User: A leucine sits exposed near the start of a helix in my target, a carrier domain-containing protein from Pseudonocardiaceae. What suits a site like that?

Target sequence: MPRTDEIKEWVVRNFAPDVTAAELPDDYDLLASGLITSLSLVRLVTGLAAEFDVDIDAADLRPDYFRSVSTIAEFLGATPQPQA

Starting nanobody: DVQLVESGGGLVHPGGSLRLSCAASGRTFSQHNMGWFRQAPGKDREFVAAIDWSGDETYYADSVQGRFTISRDNDKNSVYLQMNSLKPEDTAVYYCAAIDFYYYYGEEYFQIYWGRGTQVTVSS

Backbone model:
């Protein structure tokens, strides 16, 4: 199960490079803030699947799953790994 | 549901150009954000470019910025990727993607639709 620290570092690196992981609260709303938009959501989801090795095709996808680092961690922990 | 069909791939020498097309059918194309992704053998699928439903906003991966241009023609239900100054590292299967938002019993969901892909090979 990926740790919130790992997810936070990945999100900052890929979507907010001017911010350190320490500056991003785990419950910061990535959607309402505009850091993640409907345009970038596909990039976020496919990037998470690749980075953290989860099968997004096995899950119902809801925008709320990607609202914060905390909810992303819950989603990744609840989503099956793809078959190698 | 949405069906996506890519075309325009092929073999090209380094420095060359190709134009990829993605034709959408099924639900209303003009309400979807669209993108291009690619996957080289043995690698994860990676983001290339995205365009919003109106065509007003575009976004590119750093590796293709300035060389590739995404565009759309909502009258033809199509999205395009103009690829210039092609390099061997651009060799991949290119996939068109669409994101669809919908409600089910009052809850918002989304689905990502993928095309079957078109091969681009850049070889010296």
């Amino acid at each position: 199960m990926p740790r919130t620290d790992e997810i936070k570092e990945w999100v900052v690196r890929n979507f907010a490079p001017d911010v350190t992981a320490a500056e991003l609260p785990d419950d910061y709303d990535l959607l309402a803030s505009g850091l993640i938009t409907s345009l970038s959501l596909v990039r976020l989801v496919t990037g998470l699947a690749a980075e953290f090795d989860v099968d997004i095709d096995a899950a119902d996808l809801r925008p709320d799953y990607f609202r914060s680092v905390s909810t992303i961690a819950e989603f990744l922990g609840a989503t099956p790994q793809p078959q190698a | 549901d949405v069906q996506l069909v890519e075309s325009g791939g092929g073999l090209v020498h380094p420095g060359g150009s190709l134009r990829l097309s993605c034709a959408a059918s099924g639900r209303t194309f003009s309400q979807h954000n669209m993108g291009w992704f690619r996957q080289a053998p043995g690698k994860d699928r990676e983001f290339v470019a995205a365009i919003d439903w109106s065509g007003d906003e575009t976004y590119y991966a750093d590796s293709v910025q300035g060389r590739f241009t995404i565009s759309r023609d909502n009258d033809k239900n199509s999205v395009y990727l103009q690829m210039n100054s092609l390099k061997p590292e651009d060799t991949a299967v290119y996939y068109c993607a669409a994101i669809d938002f919908y409600y089910y019993y009052g809850e918002e969901y989304f689905q990502i639709y993928w095309g079957r892909g078109t091969q681009v090979t850049v070889s010296s």

Model: That leucine is L39, on a helical face that continues through V42, V45 and T46, beside a loop carrying L61 and R62. All structures here are computed, and binding changes come from a model's assessment of each interface, not from measurements. Numbering is sequential along each chain, and every swap is in the nanobody.

User: What does N33I do in CDR1? N33 hydrogen-bonds to target S38 and rests against L39.

Model: It is predicted to bind more tightly and becomes the current lead. I33 contacts both residues without the hydrogen bond, and binder Y59 now meets target S40, though a few contacts elsewhere disappear. A nonpolar neighbour probably suits the exposed leucine.

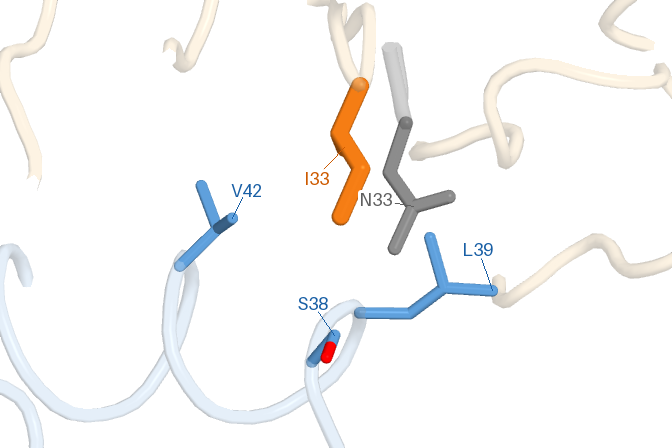
N33I beside target S38, L39 and V42, with the old side chain gray, the new one orange and the target blue. Each close-up shows one of several predicted models, with close polar atoms joined by dashes; some don't hold up in repeat predictions, and the text doesn't count them.

User: What about D52R/I99S? D52 in CDR2 grazes target L39, and I99 in CDR3 lies against V42.

Model: Predicted binding is much weaker. R52 hydrogen-bonds to target S38 and meets L39, but S99 hardly reaches V42. Lost hydrophobic cover may outweigh the new bond, though either swap could be responsible.

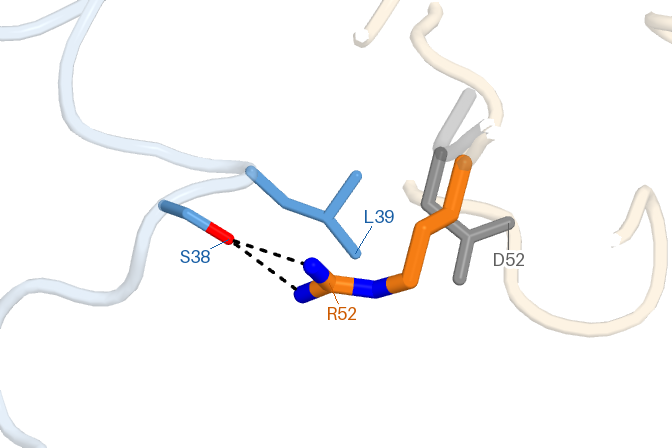
D52R with target S38 and L39.

User: And D52G/Y59I/Y109D? Besides D52, this replaces CDR2's Y59, which contacts target L39 and S40 and hydrogen-bonds to R43, and CDR3's Y109, which leans on R62.

Model: The combination is predicted to be severely damaging. The model finds no reliable placement, leaving no contacts to interpret. Removing two interface rings at once is a plausible cause.

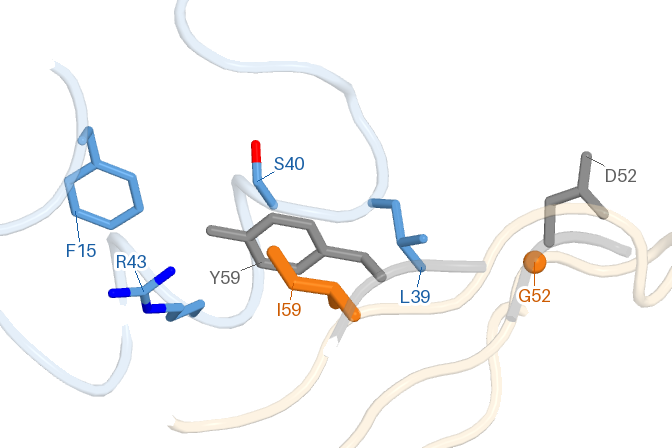
Y59I and D52G with target F15, L39, S40 and R43.

User: How does I51F/Y59W fare? I51 skims target L39, while Y59 spans L39, S40 and R43.

Model: This design is predicted to bind far more weakly. F51 still only skims target L39, and W59 keeps L39 but loses S40 and R43. Either enlarged side chain may fit poorly.

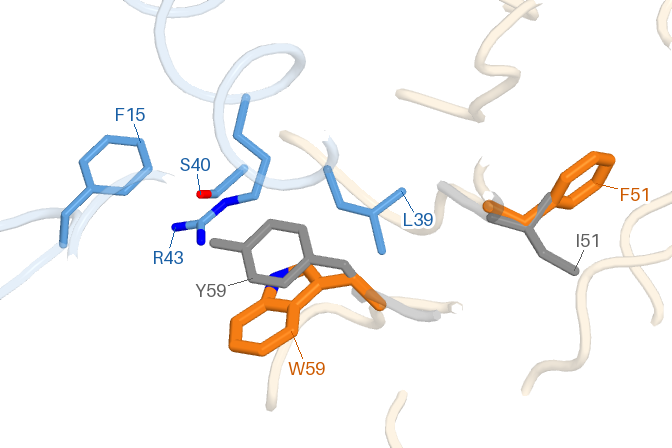
Y59W and I51F with target F15, L39, S40 and R43.

User: What of I33N/Y109I, changing the residues against target S38 and L39, and against R62?

Model: Predicted binding falls sharply, and no dependable complex emerges. The starting design docks with N33, so losing the tyrosine beside target R62 probably contributes.

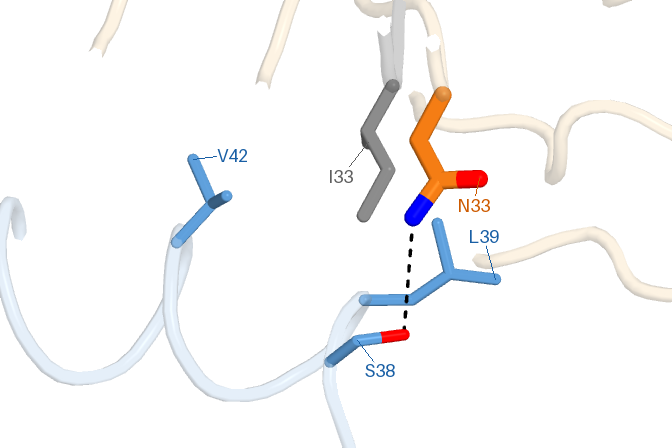
I33N with target S38, L39 and V42.

User: And I33M alone, at that same contact with target S38 and L39?

Model: It is predicted to be tolerated, with no real gain, so I33 stays. Methionine keeps both contacts and also reaches target V42. Nonpolar character seems to matter more here than exact shape.

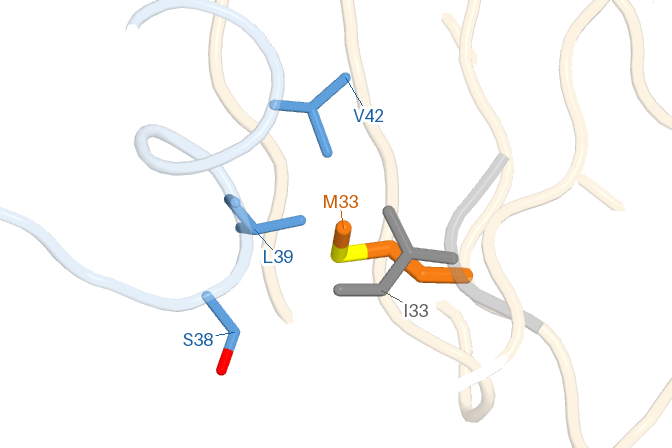
I33M with target S38, L39 and V42.

User: What about F110M/I112F in CDR3? F110 contacts target L41, V45, L61, R62, P63 and F66, with a backbone hydrogen bond to L61. I112 only brushes T46, I56 and L61.

Model: The pair is predicted to be advantageous and joins N33I in the current lead. M110 gives up target R62 and F66 but keeps the rest, including the backbone bond. F112 settles against V42, V45, T46, I56 and L61, and framework F47 picks up target V42. The ring likely fills an underused hydrophobic patch, perhaps accommodated by the flexible methionine, but neither swap is tested alone.

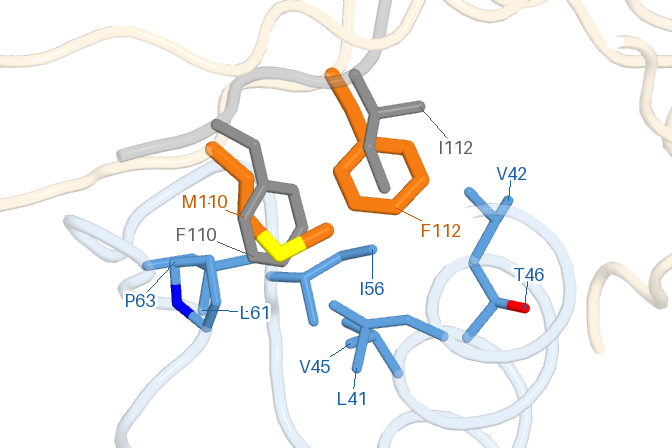
F110M and I112F with target L41, V42, V45, T46, I56, L61 and P63.

User: What does T58P do? This CDR2 threonine just grazes target L39.

Model: Predicted binding is essentially unchanged, and the swap is not kept. P58 has no persistent target contact, so the position probably contributes little.

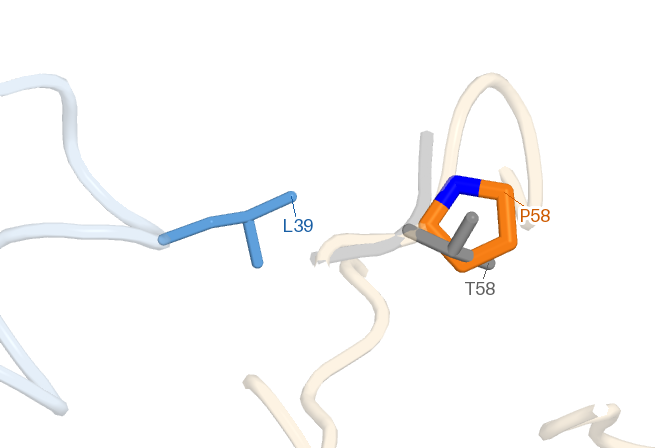
T58P with target L39.

User: And T58S/F101Q/F112N? Along with T58, it changes CDR3's F101, against target L41 and P63, and F112, on the patch around V45.

Model: That is predicted to be highly damaging. The model cannot place the binder with confidence. Since position 58 accepts even proline, the likelier cause is putting polar amides where rings cover hydrophobic surface.

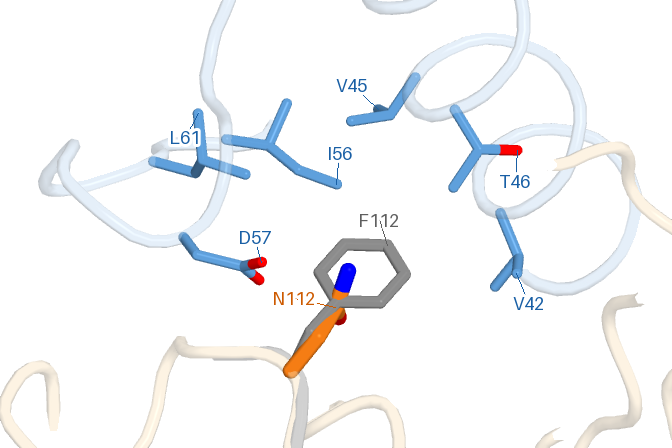
F112N, overlaid on the earlier design's pose, with target V42, V45, T46, I56, D57 and L61.

User: How about W53P in CDR2, where the tryptophan lightly touches target S38?

Model: The design is predicted to bind about as tightly, and the current lead stands. Proline makes no lasting contact, suggesting that the big ring is dispensable.

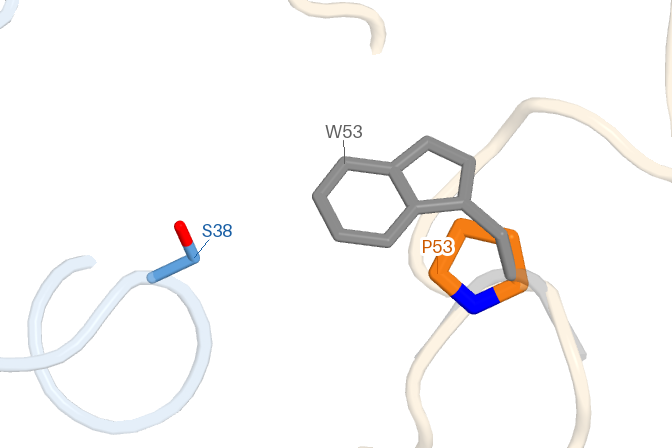
W53P with target S38.

User: What happens with Y59S/F101Y? Y59 meets target L39, S40 and R43, and F101 meets L41 and P63.

Model: Predicted binding holds level, so neither is carried forward. S59 retains only target L39, while Y101 keeps its ring contacts and adds a hydrogen bond to the backbone of target S38. Binder F47 loses target V42, and binder D44 nears the like-charged target D53. Gains may offset losses, or Y59's hydrogen bond may simply be inessential.

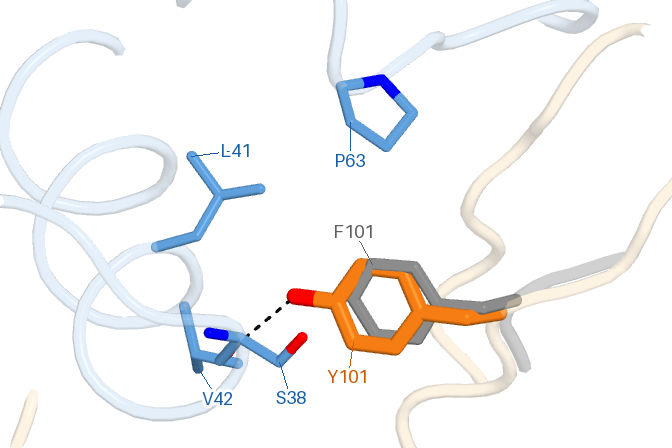
F101Y with target S38, L41, V42 and P63.

User: And W53Y/Y59F/E108R? W53 brushes target S38, Y59 hydrogen-bonds to R43, and E108 in CDR3 rests on P63.

Model: Much weaker binding is predicted. Y53 hydrogen-bonds to target S38, F59 contacts L39, V42 and R43 without a hydrogen bond, and R108 stays on P63. Binder R45 gains a salt bridge to target D57, but framework F37 and F47 lose target V42, and D44 loses target A50. That suggests a shifted fit, with no single swap clearly responsible.

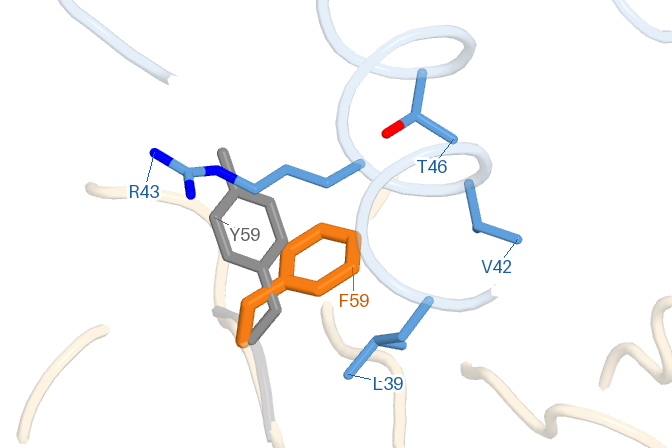
Y59F, with the old binder overlaid on the new pose, beside target L39, V42, R43 and T46.

User: What about H32Y/I33L/Y105S? I33 lies against target S38 and L39, while H32 in CDR1 and Y105 in CDR3 have no regular target contact.

Model: This design is predicted to bind more tightly, and all three swaps enter the current lead. L33 touches the same two residues, and Y32 and S105 stay off the interface. Their contacts do not explain the gain.

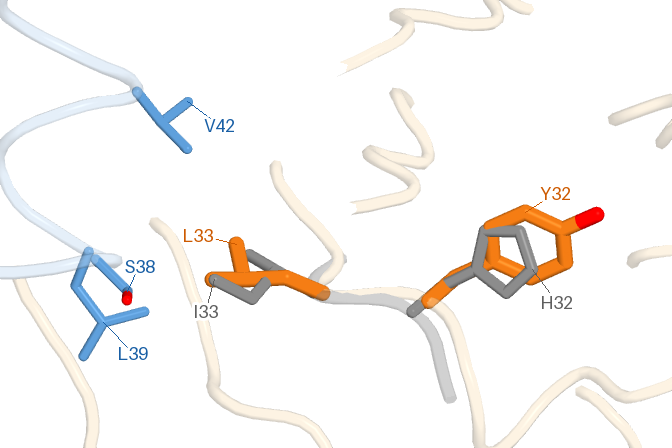
I33L and H32Y with target S38, L39 and V42.

User: And L33I/W53P? In the current lead both residues contact target S38, and L33 also meets L39.

Model: The pair is predicted to be neutral and is not adopted. I33 keeps both contacts, while P53 loses target S38. Leucine and isoleucine appear interchangeable, hinting that the previous gain involves position 32 or 105.

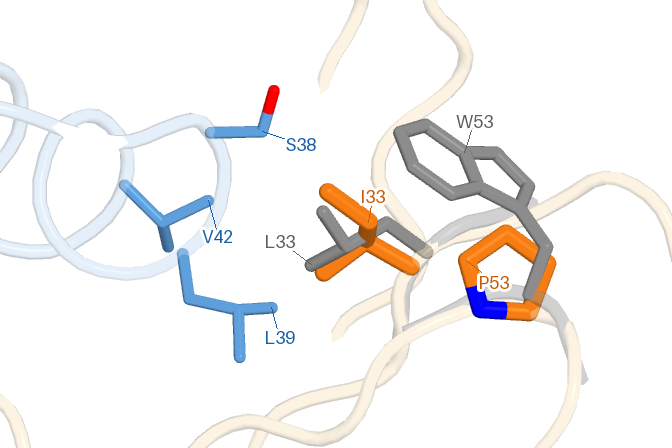
L33I and W53P with target S38, L39 and V42.

User: How does L33F/D52I/E107G fare? L33 covers target S38 and L39, and D52 grazes L39. E107 in CDR3 forms a salt bridge with target R62, near the like-charged D64.

Model: It is predicted to bind more weakly. F33 keeps both contacts and I52 still grazes target L39, but G107 scarcely reaches R62, and binder W53 loses target S38. The missing salt bridge is a plausible cause, though crowding by F33 could contribute.

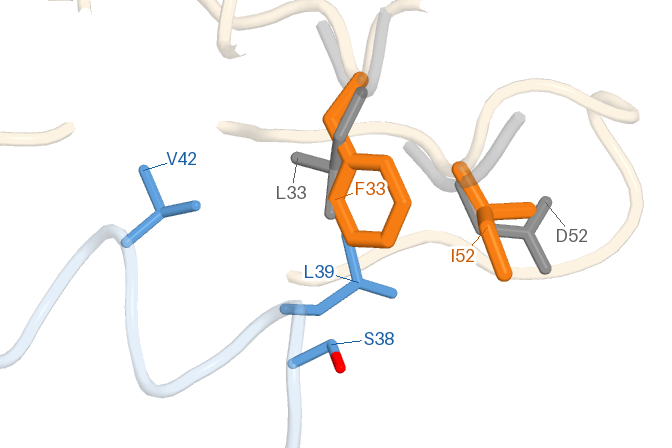
L33F and D52I with target S38, L39 and V42.

User: What of D52P/T58Q/F112R? D52 and T58 skim target L39, and F112 covers V42, V45, T46, I56 and L61.

Model: Predicted binding drops steeply, with no trustworthy placement. A charge probably suits that hydrophobic patch poorly, although proline could also distort CDR2.

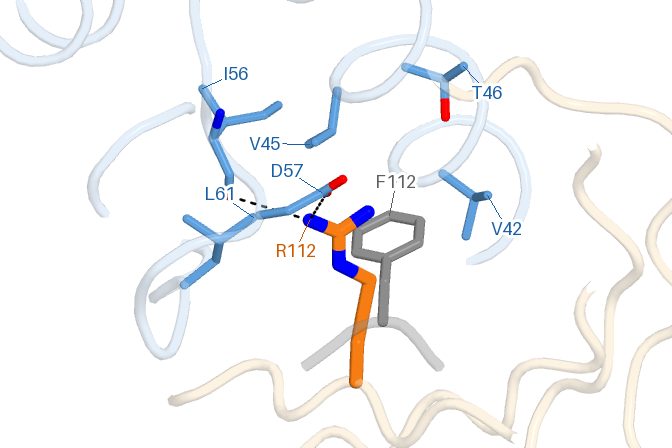
F112R with target V42, V45, T46, I56, D57 and L61.

User: Which design is best overall, and what does this target want?

Model: The best carries H32Y/N33L/Y105S/F110M/I112F. It has a confidently modelled interface and is predicted to bind far more tightly than the start.

Final sequence: DVQLVESGGGLVHPGGSLRLSCAASGRTFSQYLMGWFRQAPGKDREFVAAIDWSGDETYYADSVQGRFTISRDNDKNSVYLQMNSLKPEDTAVYYCAAIDFYYYSGEEYMQFYWGRGTQVTVSS

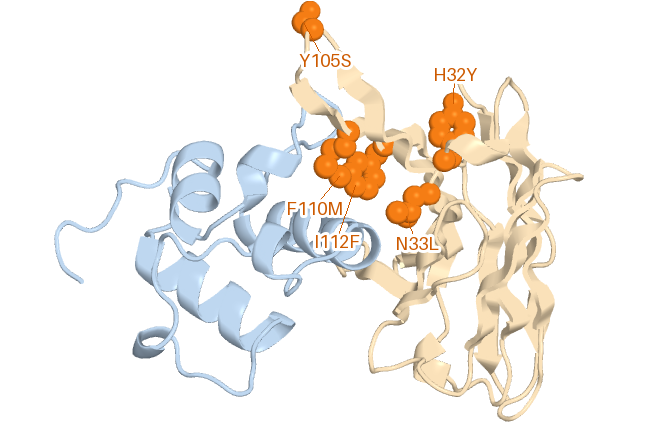
The final complex, with the target pale blue, the binder pale orange and side chains that differ from the start as orange spheres.

The predictions favor hydrophobic cover along the target's helix and neighbouring loop. That means a medium-sized nonpolar side chain at binder position 33 against target L39, I99 against V42, and an aromatic ring at 101 against L41 and P63. They favor M110 paired with F112 over target V45, I56 and L61, keeping the backbone hydrogen bond to L61, with framework F37, F47 and W114 along the helix.

Around the edge, they favor retaining binder E107 and Y109 beside target R62. Y59 suits target R43 but can give way to serine alongside F101Y, and positions 53 and 58 tolerate proline. They disfavor polar or charged replacements at 99 and 112, and replacing D52, though that evidence comes entirely from combined swaps. An extra hydrogen bond to target S38 is no assurance of stronger predicted binding.